# Fitting a nanobody to glycoprotein FP21

How can a binder cover oily helices while also satisfying the polar backbone and charged lysines of the loops around them? That is the problem posed by this site on glycoprotein FP21 from Reticulomyxa filosa. All structures and binding outcomes here are computed, and none has been checked by experiment.

Target sequence: MLIVTDPSTTEIPVKKVKGDILALIVDYLKHHDGKVPAEIAKPIRSVKMEKIVEDKWDADFINNMSKKVIFQVILGANYMDVPSLLHLGCAKIATLIKGKSPDEIKQILSDDSDKVETKTDA

Starting nanobody: QVQLQESGGGLVQAGGSLRLSCAASGNISRFLHMGWYRQAPGKEREFVAGILLIFTDYADSVKGRFTISRDNAKNTVYLQMNSLKPEDTAVYYCAALELIELNAYWGQGTQVTVSS

Computed backbone of the complex, before any changes:
């Protein structure tokens, strides 16, 4: 597990990973069918997911999610021990915050947009 | 309440190396993002390097020379600085952003001076 919840905060129980978020995680698992996808390069060199993941499906999958949904998928993947999906979601967040200060990152991640906008290299 | 303490700064000749450390008073696994920023006299604070989980990012001016890393057991983030240049002279600040509440924390800074 790559993210550890802070003991001073409420953990997200399994019952809160349901409906739409659980369906997305299941879709990811079905697509990969127990196979381990290629690792994503750790220095993020592009803001475009298509350039940093090998599987175009993975890029499309994460690009179609709003930031709010991506964060819920990250937490759900961490809880369910799906490291490849955790990494995919975190890589997408990393593309959005590339080169930003903590205050800028907070603004970006607090935006209520339904879709993540990633079409311009920063 | 989290406190960040930078160390490892100092005076070094051009071409030399330094390793900066940022020790957190709490468990750094609670942070979504940790990073290094620097401010030279009369200039605005600028991004140097960041780490989000396993993913790293670098300013173009330091790529290939600087490496950010994290040691969760020691609650410490490092900046290994190689091939230092006079233009790297600045106060270096560590910053962290919480995963859940997105609160930001800053260290007090450590001076790095690179002489020609």
């Amino acid at each position: 597990m790559l993210i550890v919840t802070d003991p001073s905060t409420t953990e997200i129980p399994v019952k809160k990973v349901k409906g739409d978020i659980l369906a997305l995680i299941v879709d990811y698992l079905k697509h990969h069918d127990g196979k381990v996808p290629a690792e994503i390069a750790k220095p993020i060199r592009s803001v475009k997911m298509e350039k940093i993941v090998e599987d175009k499906w993975d890029a499309d999958f994460i690009n179609n999610m709003s930031k709010k949904v991506i964060f819920q998928v990250i937490l759900g993947a961490n809880y369910m021990d799906v490291p490849s999906l955790l990494h995919l979601g975190c890589a997408k967040i990393a593309t959005l915050i590339k080169g930003k200060s903590p205050d800028e990152i907070k603004q970006i991640l607090s935006d209520d947009s339904d879709k993540v906008e990633t079409k311009t290299d920063a | 309440q989290v406190q960040l303490q930078e160390s490892g700064g100092g005076l070094v000749q051009a071409g030399g190396s330094l390793r900066l450390s940022c020790a957190a008073s709490g468990n750094i696994s609670r942070f979504l993002h940790m990073g290094w920023y620097r401010q030279a006299p009369g200039k605005e604070r600028e991004f140097v390097a960041g780490i989000l989980l396993i993913f790293t990012d670098y300013a173009d001016s330091v790529k290939g020379r600087f490496t950010i890393s994290r040691d969760n057991a020691k609650n410490t983030v490092y900046l290994q600085m190689n091939s230092l240049k006079p233009e790297d002279t600045a106060v270096y600040y560590c910053a962290a952003l919480e995963l859940i509440e997105l609160n930001a924390y800053w260290g007090q800074g450590t001076q790095v001076t690179v002489s020609s």

Residues are numbered sequentially along each chain, not by an antibody scheme. Each mutant is compared with the working design, the best one so far, which at first is the starting nanobody.

## The CDR1 and CDR2 loops

Would binding suffer if the binder carried L53I? No, it is predicted to hold steady. Leucine reaches target L2, L86 and C90, while isoleucine keeps only C90. New contacts elsewhere, including binder L52 against target A94, may compensate. With no clear gain, the change is not kept.

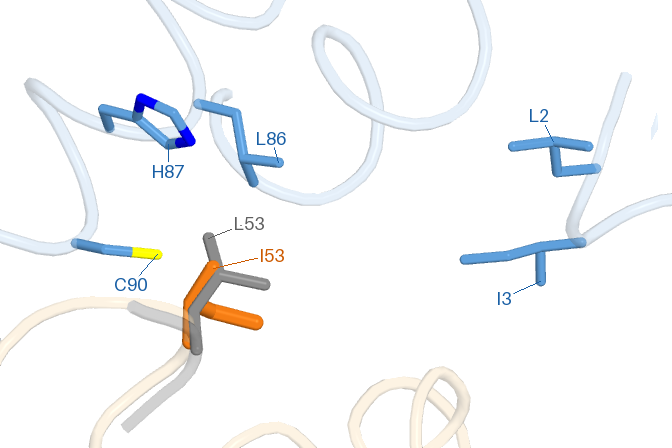
L53I near target L2, L86 and C90, with the old side chain in gray, the new one in orange and target residues in blue. In every panel, a dashed line is a polar contact in that particular model; the text goes by what most predictions agree on, which may be fewer bonds.

Does binding rise after R30S in CDR1? No, predicted binding falls. Arginine only grazes target V4, and serine has no lasting contact. Binder S29 also leaves V4, and binder T56 loses its backbone hydrogen bond to target I44. L53I tolerates both losses, however, so they explain little.

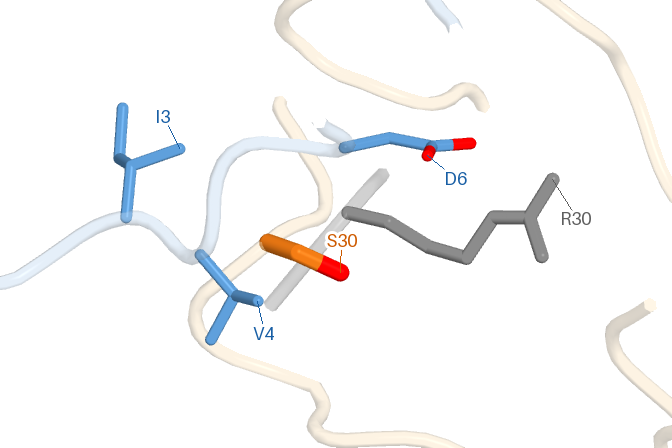
R30S beside target I3, V4 and D6.

Does L52R in CDR2 improve the fit? No, modelled binding worsens sharply. Leucine lies against C90, I93 and I97 on a target helix. Arginine keeps only I97 of these, while hydrogen bonding to the backbone of target I97 and K100. Those bonds probably cannot repay the cost of bringing a charge onto a nonpolar patch.

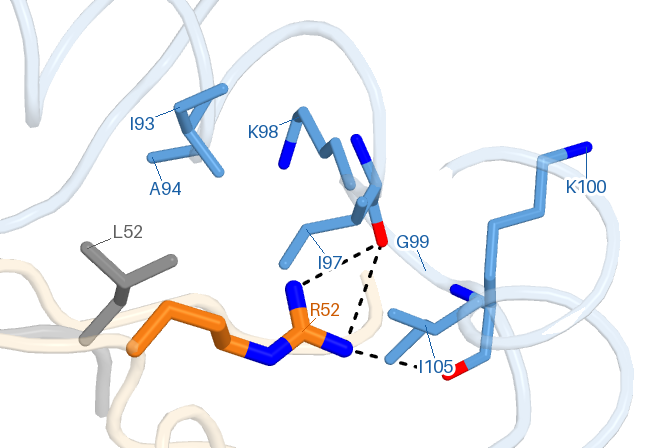
L52R with target I93, I97 and K100.

How does R30G alter the interaction? The computed interaction is diminished. Glycine gives up the light touch on target V4, and the same two contacts disappear as with serine. A more flexible CDR1 might contribute, but the contacts do not establish a cause.

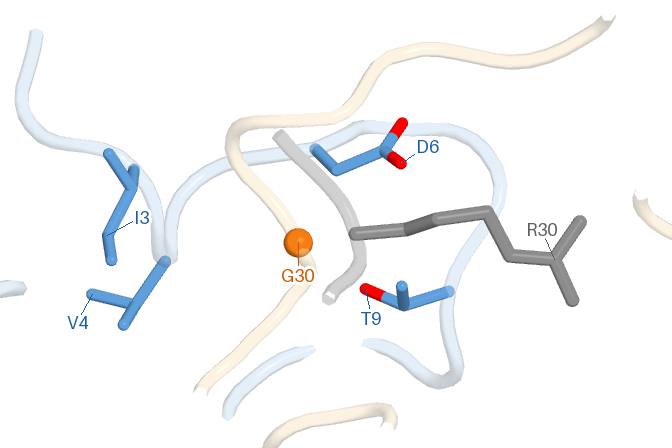
R30G near target I3, V4, D6 and T9.

Is F55L in CDR2 expected to increase affinity? No, a large decrease is expected. Phenylalanine sits between the target's loop residues I40, K42 and I44 and its helix residues H87, C90 and A91. Leucine loses I40 and H87, and binder T56 loses its backbone bond to K42. The smaller side chain seems to underfill this pocket.

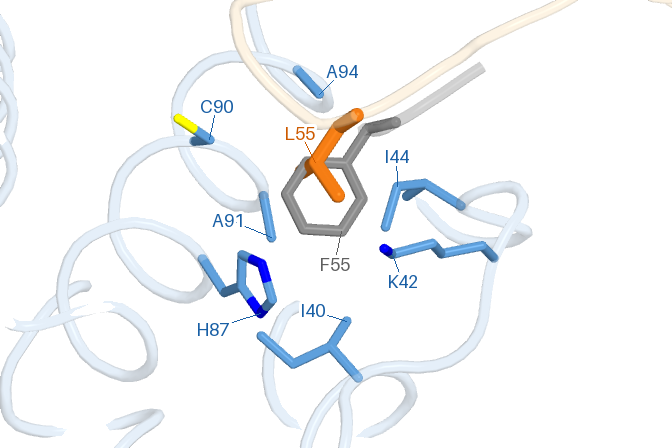
F55L among target I40, K42, I44, H87, C90 and A91.

Would the nanobody bind better or worse after R30H? Worse, according to the prediction. Histidine trades the glancing contact with target V4 for packing against target I12, and binder S29 leaves V4. Since all three replacements fare worse, arginine may help through loop shape or longer-range electrostatics.

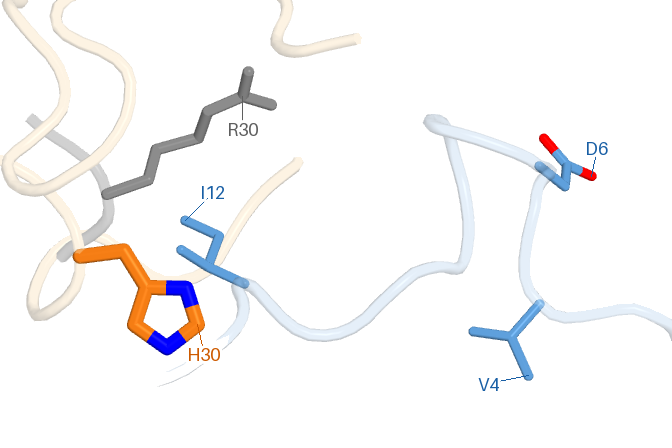
R30H with target V4, D6 and I12.

Would binding suffer with T56I in CDR2? Yes, it is predicted to suffer badly. The threonine's backbone hydrogen bonds to the backbone of target K42 and I44. Isoleucine holds neither, the nanobody shifts on the target, and binder D57 loses its bond to target G99. Both side chains are branched, so threonine's smaller size or its hydroxyl may be what lets the backbones pair.

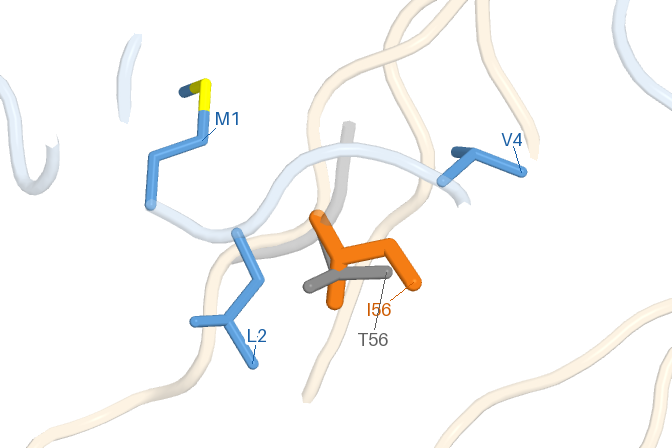
T56I near target M1, L2 and V4, with the old binder laid onto the new pose.

## CDR3 and the CDR2 contacts along the helix

Does binding rise after N103L in CDR3? No, it falls in the model. Asparagine brushes target K106, whereas leucine finds no steady partner, and binder S29 again leaves target V4. An oily group may be poorly suited beside a lysine, though such sparse contacts leave the reason uncertain.

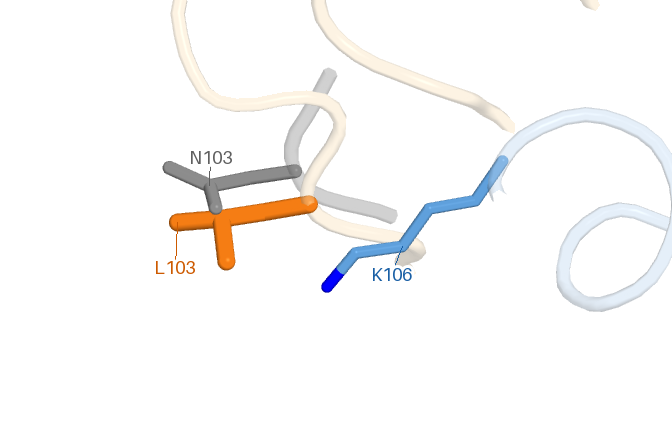
N103L beside target K106.

Does I100R in CDR3 improve complementarity? No, predicted binding is about the same. Isoleucine has no stable contact, and arginine only skims target E11 and I12. No salt bridge to the glutamate appears, which may be why the added charge earns nothing.

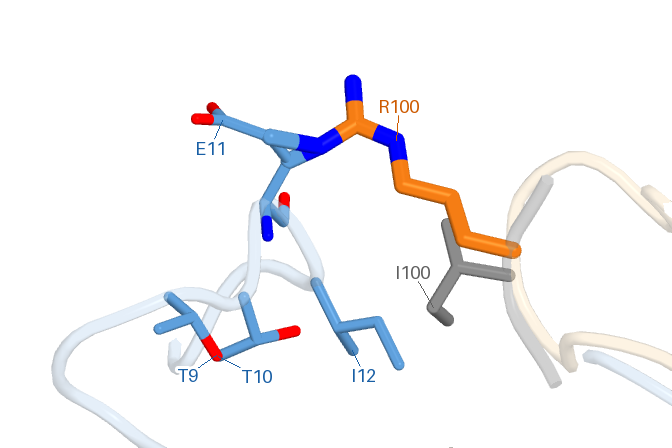
I100R near target T9, T10, E11 and I12.

What does F55Y do to the interaction? It is predicted to weaken it. Tyrosine keeps the phenylalanine's packing partners and adds a hydrogen bond to the backbone of target H87. Next door, however, binder T56 loses its backbone bonds to target K42 and I44. Making room for the hydroxyl probably pulls the paired backbones apart.

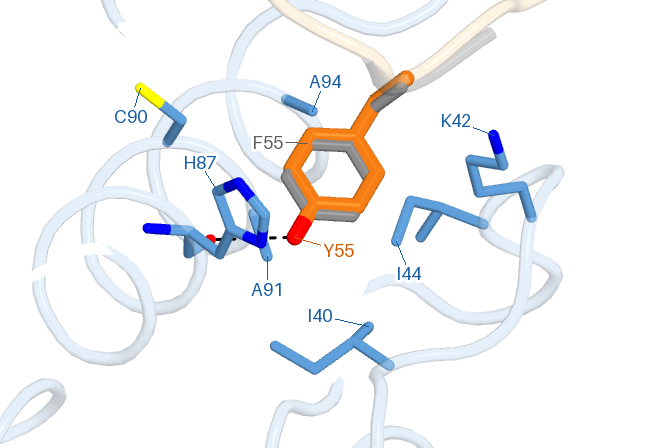
F55Y among target I40, K42, I44, H87 and C90.

Is I100L expected to raise affinity? No, little change is expected. Neither isomer holds on to the target. Together with I100R, this suggests that position 100 lies outside the part of the interface that matters most.

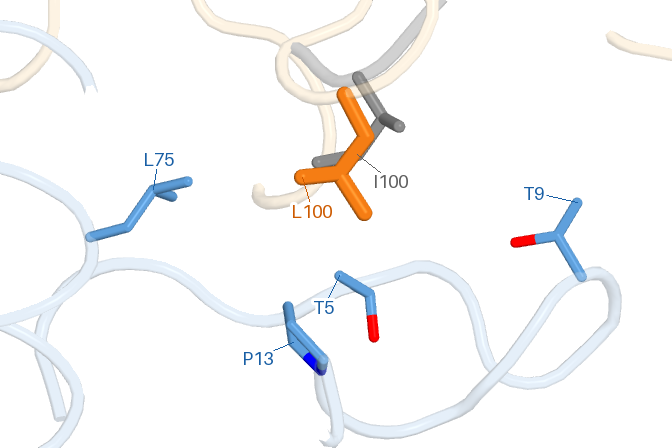
I100L with target T5, T9, P13 and L75.

Would binding be better or worse after L52Y? Neither, it is predicted to be similar. Tyrosine leaves target C90 and I93, lies against A94, I97 and K98, and hydrogen bonds to the backbone of G99. Unlike arginine, it offers the helix an uncharged ring, so gains and losses plausibly balance.

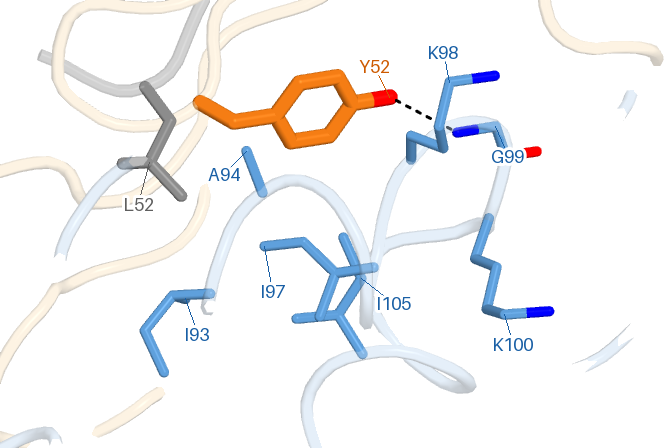
L52Y beside target A94, I97, K98 and G99.

Would binding suffer if F55W were made? Yes, modelled binding suffers. Tryptophan reaches the same target residues as phenylalanine, but binder I54 loses target H87, and binder T56 loses its backbone bonds to K42 and I44. As with tyrosine, extra bulk appears to disturb the neighbors. The starting nanobody is still the working design.

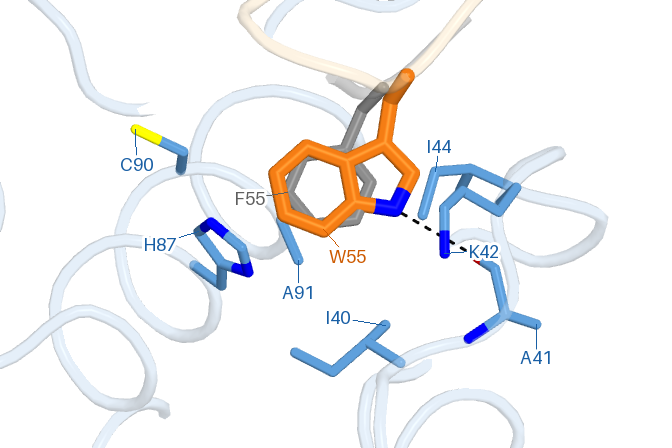
F55W among target I40, K42, I44, H87 and A91.

Does L52F improve complementarity with the target? Yes, predicted binding improves. Phenylalanine keeps target C90, I93 and I97 and adds A94. This broader nonpolar cover, with no polar tip to satisfy, apparently outweighs the contacts lost between binder S29, H33 and L102 and target V4, I97 and L109, respectively. L52F is carried forward as the working design.

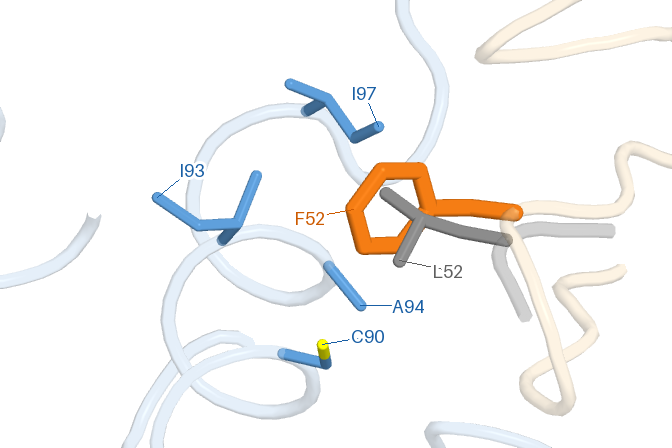
L52F against target C90, I93, A94 and I97.

## The CDR1 and CDR3 flanks

Does binding rise when R30S is made in this working design? No, it is predicted to fall. Neither arginine nor serine steadily touches the target here, and binder L102 even regains target L109. The contacts do not explain the decline, but it agrees with the earlier mutants at this position.

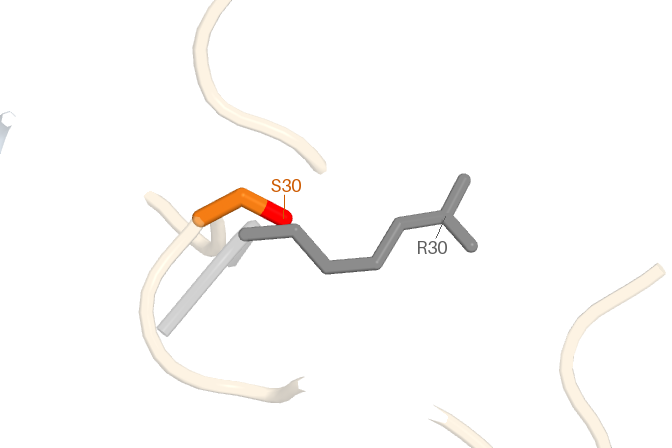
R30S with the old binder laid onto the new pose and no target residue close enough to draw.

How does L97Q in CDR3 alter the interaction? It leaves computed binding essentially unaltered. Glutamine preserves leucine's contact with target I105, and it both touches target P102 and hydrogen bonds to its backbone. The cost of taking an amide out of water may cancel that gain, and the working design keeps leucine.

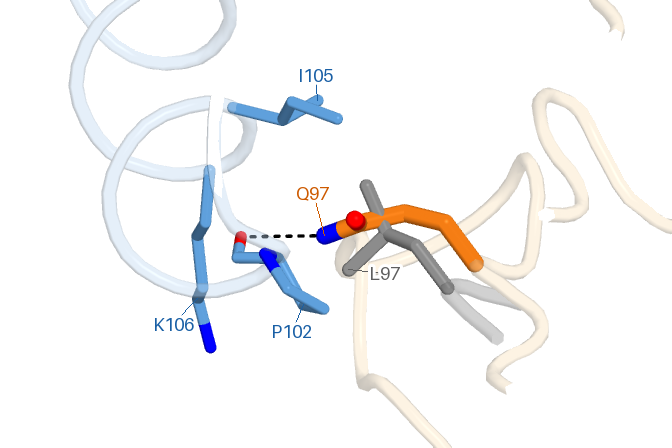
L97Q with target P102, I105 and K106.

Is L102F in CDR3 expected to increase affinity? No, it is expected to stay about level. Leucine rests on target K106, and phenylalanine extends along the same helix to L109 and S110. The added contact may be too exposed to matter, and the change is not kept.

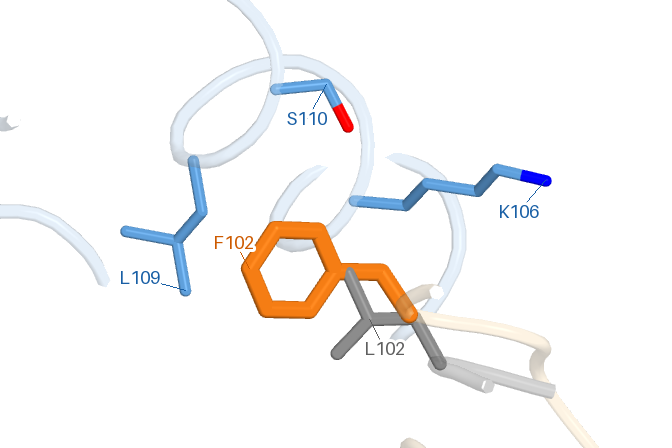
L102F beside target K106, L109 and S110.

Would the nanobody bind better or worse after L99R in CDR3? Better, by prediction. In the working design, leucine has no steady target contact. Arginine lightly brushes target I3, V4 and T5, while binder L97 gains target P102. A charged side chain may suit this loosely engaged position better than an oily one, though such faint contacts cannot settle the cause. L99R joins the working design.

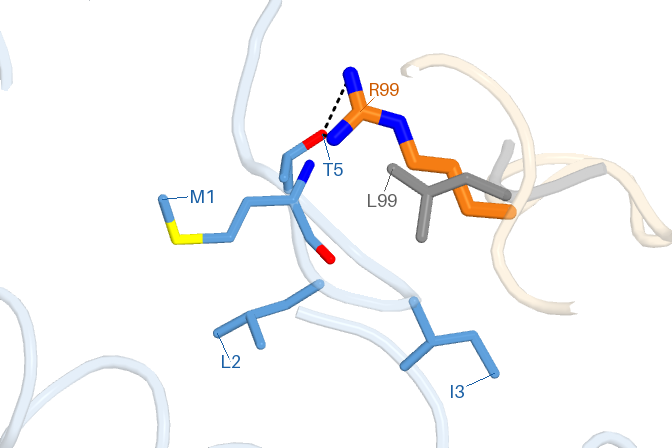
L99R near target M1, L2, I3 and T5.

## The whole interface

The best design overall is L52F+L99R. It is predicted to bind better than the starting nanobody, and its interface is modelled with confidence.

Final sequence: QVQLQESGGGLVQAGGSLRLSCAASGNISRFLHMGWYRQAPGKEREFVAGIFLIFTDYADSVKGRFTISRDNAKNTVYLQMNSLKPEDTAVYYCAALERIELNAYWGQGTQVTVSS

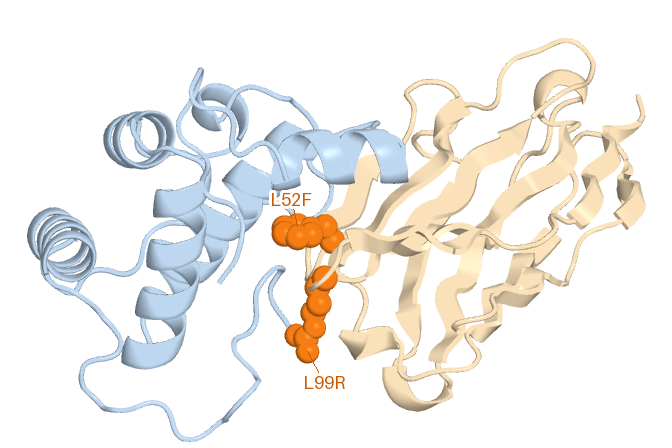
The final complex, with the target in pale blue, the binder in pale orange and the side chains of L52F+L99R as orange spheres.

What does this target want from a binder? The predictions favor an interface built around CDR2, with phenylalanine at 52 covering the nonpolar helix face, phenylalanine at 55 filling the pocket between helix and loop, and threonine at 56 pairing its backbone with target K42 and I44. Around this core, binder D57 forms a salt bridge with target K98, Y37 bonds to the backbone of target K100, and A95 and W106 rest on target P102, although no mutant tests these positions.

On the flanks, the predictions favor arginine at binder positions 30 and 99 and asparagine over leucine at 103, and they are largely indifferent to the changes tried at 53, 97, 100 and 102. They disfavor arginine at 52, isoleucine at 56, and either shrinking or enlarging the side chain at 55. In these models, an extra hydrogen bond or a bigger ring is a poor trade when it costs the neighboring backbone pairing.